# Substitutions in a minibinder against a Salinicoccus TetR regulator

The starting design is a three-helix minibinder of 68 residues, set against a mostly helical surface of its target, a TetR family transcriptional regulator from Salinicoccus. All structures here are computed, so every effect on binding is a prediction rather than a measurement.

Target sequence: MTEQKNARPLLIESFKMLLPQYPFEKITVQMIAENAGVKRATFYNHFLDKYELFSVILEEELFQAIHTMMEADMERESLKMIFSYFEKNRDFYAQAFQVHGQNSFEAVLRDKMQLFYNKVYDKHGLNLDENLSALTQTVVEMYHASGLVYILEKWITEEPATPAGEVFEAYVYLISNSILDLTSDG

Starting design: MTPEEFYRSLSRLLGLDDDDMSPAEVEAFVELVLKLRNGELTEEDKAQLRRRFRRMLALYEERERRRR

The two are predicted to dock like this:
Amino acid sequence: MTEQKNARPLLIESFKMLLPQYPFEKITVQMIAENAGVKRATFYNHFLDKYELFSVILEEELFQAIHTMMEADMERESLKMIFSYFEKNRDFYAQAFQVHGQNSFEAVLRDKMQLFYNKVYDKHGLNLDENLSALTQTVVEMYHASGLVYILEKWITEEPATPAGEVFEAYVYLISNSILDLTSDG
Amino acid sequence: MTPEEFYRSLSRLLGLDDDDMSPAEVEAFVELVLKLRNGELTEEDKAQLRRRFRRMLALYEERERRRR
Repeated sequence: MTEQKNARPLLIESFKMLLPQYPFEKITVQMIAENAGVKRATFYNHFLDKYELFSVILEEELFQAIHTMMEADMERESLKMIFSYFEKNRDFYAQAFQVHGQNSFEAVLRDKMQLFYNKVYDKHGLNLDENLSALTQTVVEMYHASGLVYILEKWITEEPATPAGEVFEAYVYLISNSILDLTSDG
Repeated sequence: MTPEEFYRSLSRLLGLDDDDMSPAEVEAFVELVLKLRNGELTEEDKAQLRRRFRRMLALYEERERRRR
């Protein structure tokens, strides 16, 4: 058994090893703990349930890096890293996208992507036509987040041969043509 | 997660090892992340953080090109 202070990363890696091999519904907390070499109780010292692991993994492995890069004025590179990250972890996320329902992975990812766009707009400003009262910043954030999640899901689950760099460039092209009215240069 | 844990996660993502980042380079990066977490990141610190990130990304991208 590994020392208790090192258990958290072992539990995360355990779940990342299990999800490509088993349907999510068949992965129990006991399986995660046993594969990590720790007791079931140790899992609950770190996580509420196995659903929380998606948000935790996204936050620690991707979004903390994204946030840090944005603080350094590296927004384009941060967006590119999203695609590189999903490419590197394709087997895990292909199975994660199969988790549907109230605790769907898609919803968790969309919330994270909405926060990404919120930070972009907080930093750079969002110039919206005040006469279009239905077009709030929240609507814009969720619209773009939903589109990005769709592109990632389709690519990861249906188009595995396309390299991350190509999908990133296609996404940038798509949003550059669809958001011209969102810039102050109009 | 701590700045050290963040670096370890990032290094795993980008495939970096001790040959890529010296202990001194890692310490400098971790200190910049700590400044960010404490709200102490100056414009000079931001530029330094950007340079270090770009170097790590360049190493990753070079290796991805060679793998293909």

From binder helix 1, F6 rests on target Q64, A65 and T68, and L13 on target M81 and Y85. Helix 2 places L36 against target T68 and E71. Helix 3 runs along the site, with F53 on target T68, M69 and M74 and salt bridges to target D73, E77 and K80.

Each variant is built on the working design, the best so far, and compared with it. Residues belong to the binder unless marked as the target's.

## F to K at position 6, L to V at 13, F to M at 53

F6 lies on target Q64, A65 and T68, L13 on target M81 and Y85, and F53 on target T68, M69 and M74. With these substitutions, predicted affinity for the target falls sharply.

No reliable bound arrangement emerges. Adding a charge while reshaping the hydrophobic face plausibly spoils the fit, though no single substitution can be blamed. The starting design stays.

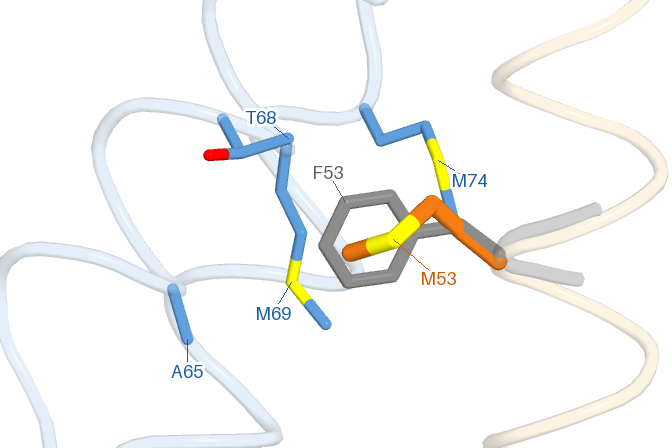
F to M at position 53, with the old side chain gray, the new one orange, and target A65, T68, M69 and M74 blue. Dashes in these pictures mark polar contacts in a single prediction; the text goes by what most predictions agree on, which may be fewer bonds.

## M to E at position 1, R to N at 37

M1, ahead of helix 1, touches target E60 and Q64, and R37 in helix 2 hydrogen-bonds to that same glutamine. As a variant of the working design, this is predicted to be a weaker binder.

E1 keeps only target Q64, and N37 has no lasting partner. Glutamate may be unwelcome near acidic target E60, and asparagine is probably too short for the hydrogen bond. Neither is kept.

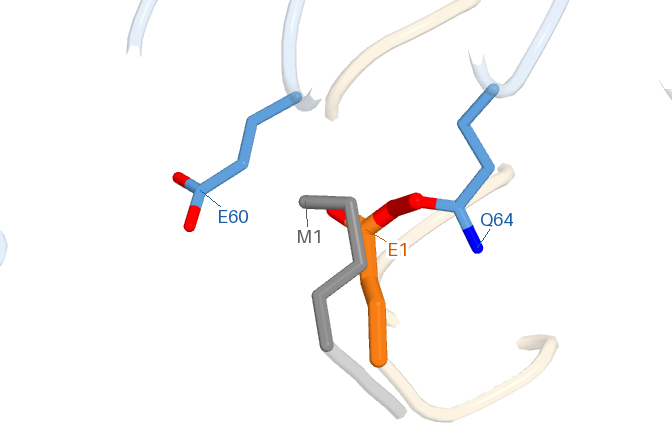
M to E at position 1, beside target E60 and Q64.

## L to N at position 13, R to M at 37, R to V at 54

L13 covers target M81 and Y85, R37 hydrogen-bonds to target Q64, and R54 lies on target M74 while pairing with target E77. If the binder undergoes these substitutions, its complex is expected to form far less readily.

N13 retains only target Y85, M37 disengages, and V54 merely grazes the surface. R50 also loses its salt bridge to target D73. A polar residue on a hydrophobic patch, together with lost polar bonds, is the likely cost. The variant is dropped.

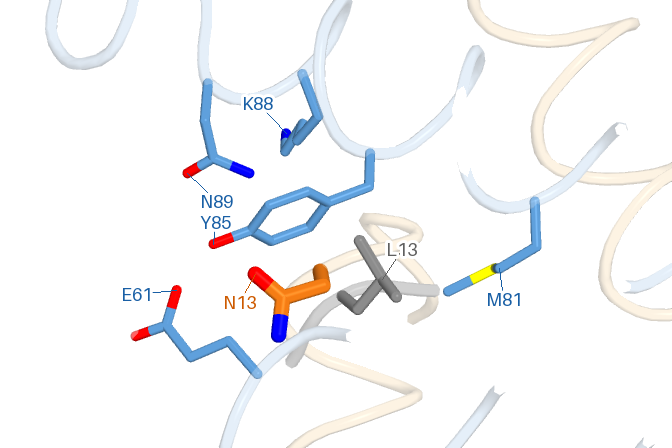
L to N at position 13, near target M81, Y85 and K88.

## L to I at position 13, K to R at 46, R to E at 68

L13 sits on target M81 and Y85, and K46 on target A72. The terminal R68 forms a salt bridge with target E87 and touches target P163. If these substitutions were made, modelled binding would probably be compromised.

I13 meets target E61 and Y85, R46 stays on target A72, and E68 loses hold. Reversing the charge beside target E87 is a plausible cause, although it is not tested alone. The starting design remains the working design.

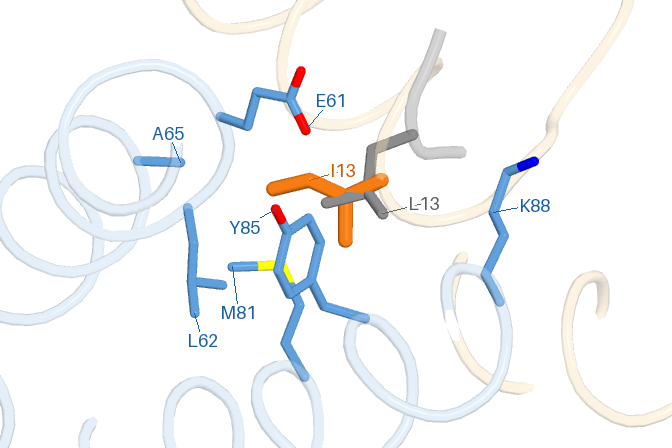
L to I at position 13, among target E61, M81 and Y85.

## L to I at positions 10 and 13, L to Y at 57

In helix 1, L10 only brushes target A65 and M81, while L13 contacts target M81 and Y85. L57 in helix 3 leans on target E77. With these substitutions, computed affinity rises.

I10 settles on target M81, as does the unchanged L14, and I13 retains target M81 and Y85. Y57 spans target K80, M81 and S84, hydrogen-bonding to the serine. Closer hydrophobic enclosure of target M81 may explain the joint gain. This becomes the working design.

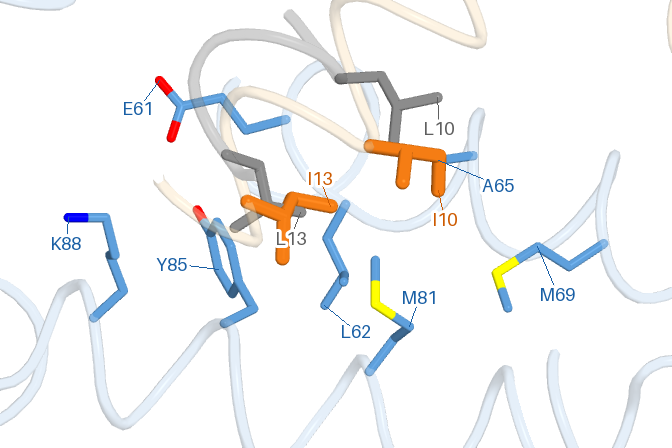
L to I at positions 10 and 13, with target A65, M69, M81 and Y85.

## I to M at position 13, K to R at 46, F to N at 53

I13 touches target M81 and Y85, K46 now pairs with target D73, and F53 sits among target M69, M74, E77 and M81. This variant is predicted to be a much weaker binder than the working design.

Its placement on the target is uncertain, so new contacts cannot be read. A small polar asparagine probably suits the target's methionine cluster poorly, though the other substitutions may contribute. None carries forward.

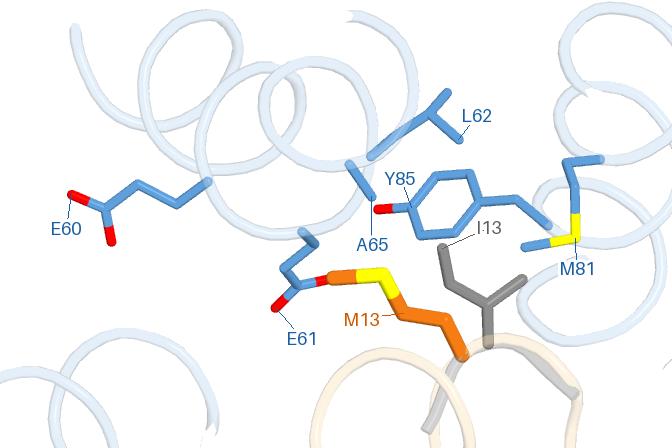
I to M at position 13, laid onto the earlier design's pose, near target L62, M81 and Y85.

## F to Y at position 6, R to Y at 50, R to K at 68

F6 covers target A65, T68 and M69. R50 hydrogen-bonds to the backbone of target D73 and lies on target M74, while R68 touches target P163. If the binder takes these substitutions, the modelled complex forms much less readily.

Y6 keeps only target T68, Y50 keeps target M74 without the backbone bond, and K68 just skims target A161. The hydroxyl at position 6 may disturb a close nonpolar fit, compounding the loss of arginine's hydrogen bond. The working design stands.

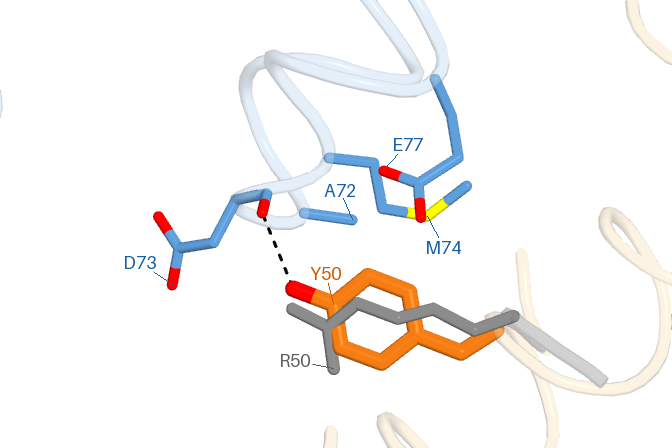
R to Y at position 50, beside target A72, D73, M74 and E77.

## F to W at position 6, I to S at 13, L to F at 36

F6 rests on target A65, T68 and M69, I13 on target M81 and Y85, and L36 on target E71 and A72. If these substitutions were made, predicted binding would be severely compromised.

The binder shifts. W6 moves to target Q64 and A65, and F36 to target H67, T68 and E71. S13 hydrogen-bonds to target E61, but both it and I10 leave target M81. Larger rings may displace the binder while serine gives up hydrophobic cover. The variant is set aside.

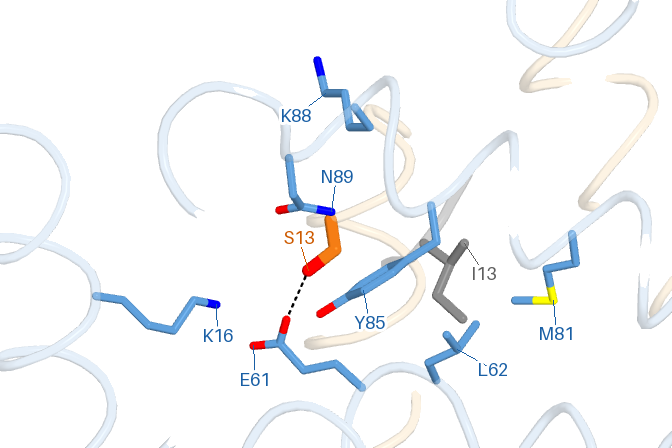
I to S at position 13, with target E61, M81 and Y85.

## S to M at position 9, I to V at 13

S9 in helix 1 lightly touches target E60, E61 and A65, and I13 lies on target M81 and Y85. With this pair, predicted affinity falls steeply.

M9 reaches target E61, Q64 and A65, and V13 keeps isoleucine's partners, so the contacts do not explain the drop. Crowding at position 9 or looser filling at 13 is possible. Neither substitution is retained.

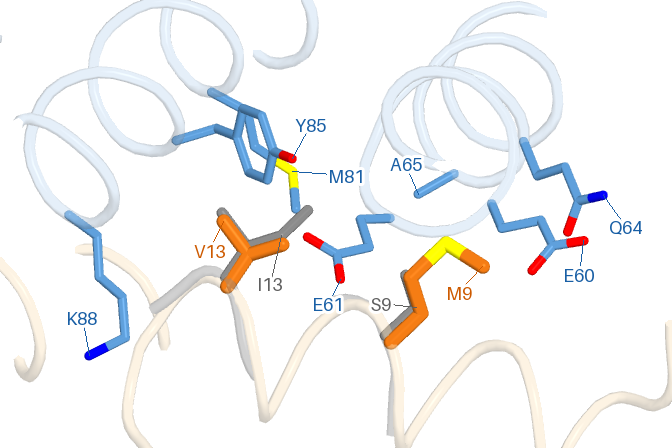
I to V at position 13 and S to M at position 9, near target E61, Q64, A65, M81 and Y85.

## F to G at position 6, L to G at 14, E to Y at 64

F6 contacts target A65, T68 and M69, L14 contacts target M81, and E64 sits near the like charge of target E87. The resulting variant is computed to be a far weaker binder.

No dependable complex appears. Glycine removes the hydrophobic side chains and tends to destabilize helices, which probably outweighs any relief of repulsion at position 64. The working design is unchanged.

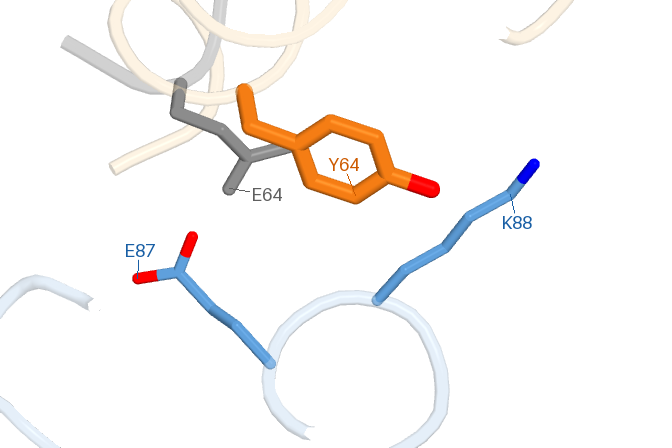
E to Y at position 64, beside target E87 and K88.

## S to T at position 9, R to Q at 54

S9 makes only glancing contact with target E60, E61 and A65, as R54 now does with target E77. If the binder undergoes both substitutions, its complex is expected to form more readily.

T9 rests on target A65, and Q54 hydrogen-bonds to target E77. Y60 gains a hydrogen bond to target S84, although E61 loses its salt bridge to target K80. Threonine's extra methyl and glutamine's amide may each firm up a marginal contact. Both enter the working design.

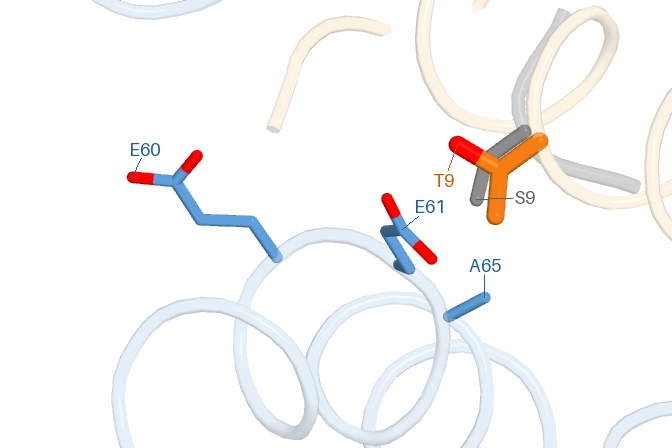
S to T at position 9, with target E60, E61 and A65.

## R to I at position 52, Y to L at 57, R to K at 63

In helix 3, R52 and R63 have no persistent target partners, and Y57 now leans on target K80. If these substitutions were made, modelled binding would probably be almost untouched.

I52 and K63 remain out of contact, while L57 lies along target E77, K80 and M81. Gains may be offset elsewhere, since M1 and T9 leave target A65. The working design keeps its sequence.

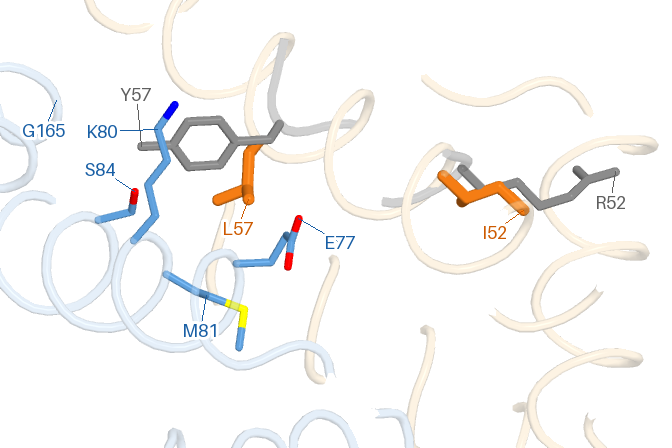
Y to L at position 57 and R to I at position 52, with target E77, K80, M81 and S84.

## V to A at position 33, F to V at 53, Y to L at 57

V33 in helix 2 does not steadily engage the target. F53 touches target M69, M74, E77 and M81, and Y57 touches target K80. With these substitutions, predicted affinity rises.

A33 stays off the interface, V53 holds target M74 and E77, and L57 lies along target E77, K80 and M81. I10 gains target M69, and I13 gains target L62. Smaller side chains may let the helices seat more snugly. L57 brought no net gain in the previous variant, which points toward position 33, position 53 or the combination. All three are carried forward.

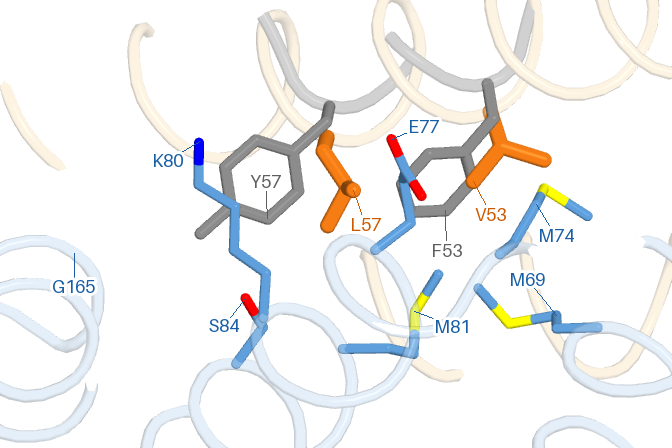
F to V at position 53 and Y to L at position 57, against target M69, M74, E77, K80 and M81.

## I to Y at position 10, R to Y at 50, L to K at 57

I10 sits on target M69 and M81, R50 hydrogen-bonds to the backbone of target D73, and L57 covers target E77, K80 and M81. As a variant of the working design, this is predicted to be a far weaker binder.

It finds no convincing position on the target. Tyrosine may overfill position 10 and fail to replace arginine's bond, while K57 could repel target K80. The variant is discarded.

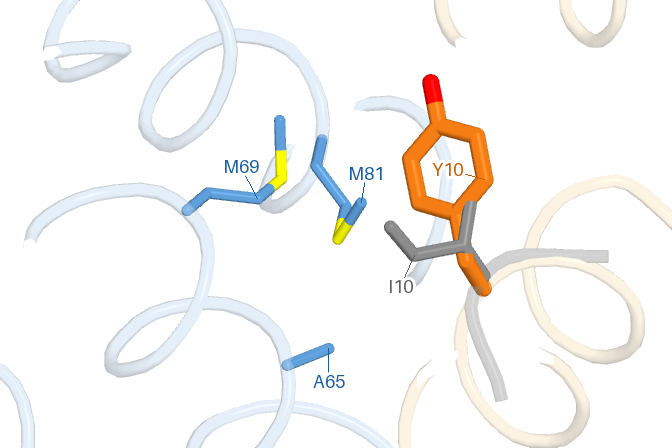
I to Y at position 10, near target A65, M69 and M81.

## I to R at position 13, L to H at 14, Q to K at 54

I13 contacts target L62, M81 and Y85, L14 contacts target M81, and Q54 hydrogen-bonds to target E77. If the binder takes these substitutions, its complex is expected to form far less readily.

The bound structure is too uncertain to interpret. Burying charged or polar groups around target M81 would be costly, which is the likeliest explanation. Nothing is adopted.

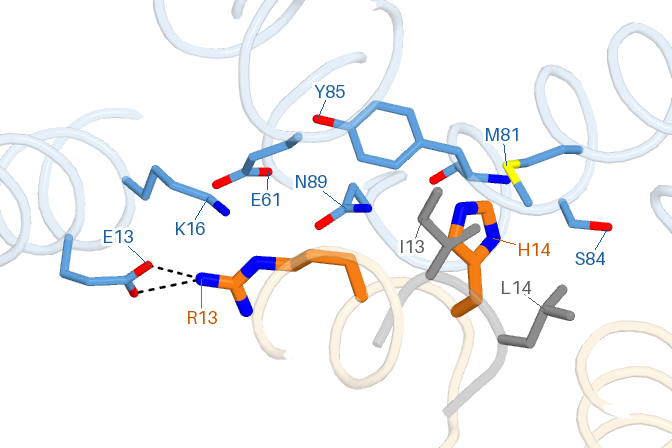
I to R at position 13 and L to H at position 14, among target E61, M81, S84 and Y85.

## L to F at position 49, Q to N at 54, E to W at 61

Along helix 3, L49 touches target M74, Q54 hydrogen-bonds to target E77, and E61 pairs with target K80. If these substitutions were made, computed binding would probably stay about where it is.

F49 adds target A72, and N54 hydrogen-bonds to target E77 and K80. W61 lies on target K80 and G165 and hydrogen-bonds to target S84. These additions may only balance the lost salt bridge. The working design stays.

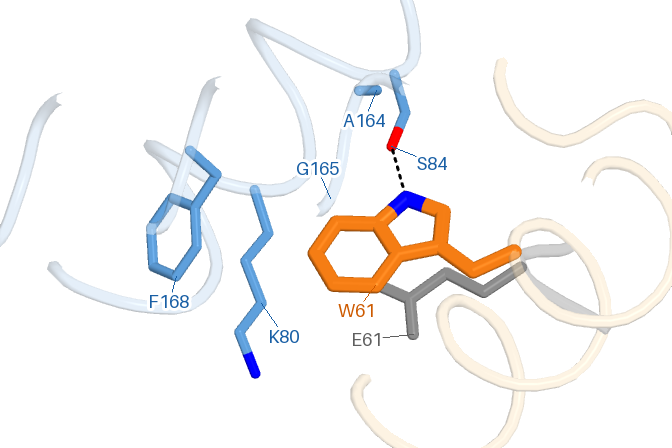
E to W at position 61, beside target K80, S84, G165 and F168.

## The final design and what the target wants

The best design overall comes from V to A at position 33, F to V at 53 and Y to L at 57, the last restoring the original leucine. It also inherits T9, I10, I13 and Q54, and is predicted to bind far better than the start, with a confidently modelled interface.

Final design: MTPEEFYRTISRILGLDDDDMSPAEVEAFVELALKLRNGELTEEDKAQLRRRVQRMLALYEERERRRR

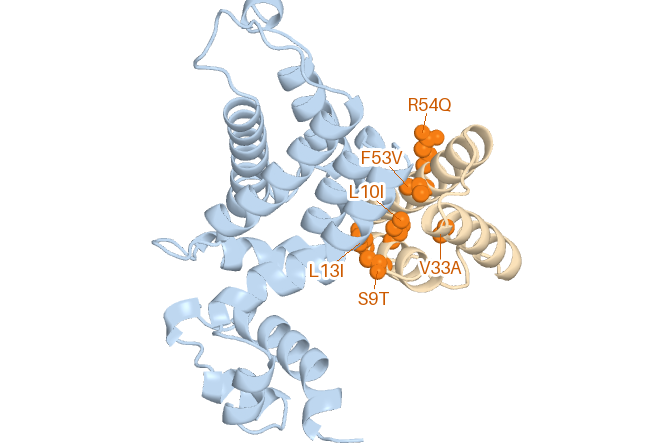
The whole final complex, with the target pale blue, the binder pale orange, and side chains that differ from the start as orange spheres.

The predictions favor hydrophobic side chains of moderate size around target M69, M74 and M81: I10, I13 and L14 from helix 1, and L49, V53 and L57 from helix 3. F6 covers target A65, T68 and M69, and every variant replacing it fares far worse. T9 and L36 extend the packing to target A65 and A72, respectively.

At the rim, the favored design supplies polar partners: K46 and R50 for target D73, Q54 for target E77, E61 for target K80, and Y60 and R68 for target E87. Positions 49, 54, 57 and 61 appear to allow some variety.

Because the substitutions come in groups, each individual preference is an inference. Taken together, the predictions argue against polar or charged residues on the methionine patch, glycine in helix 1, bulkier rings at positions 6 and 10, tyrosine at 50, and new acidic residues beside target E60 or E87.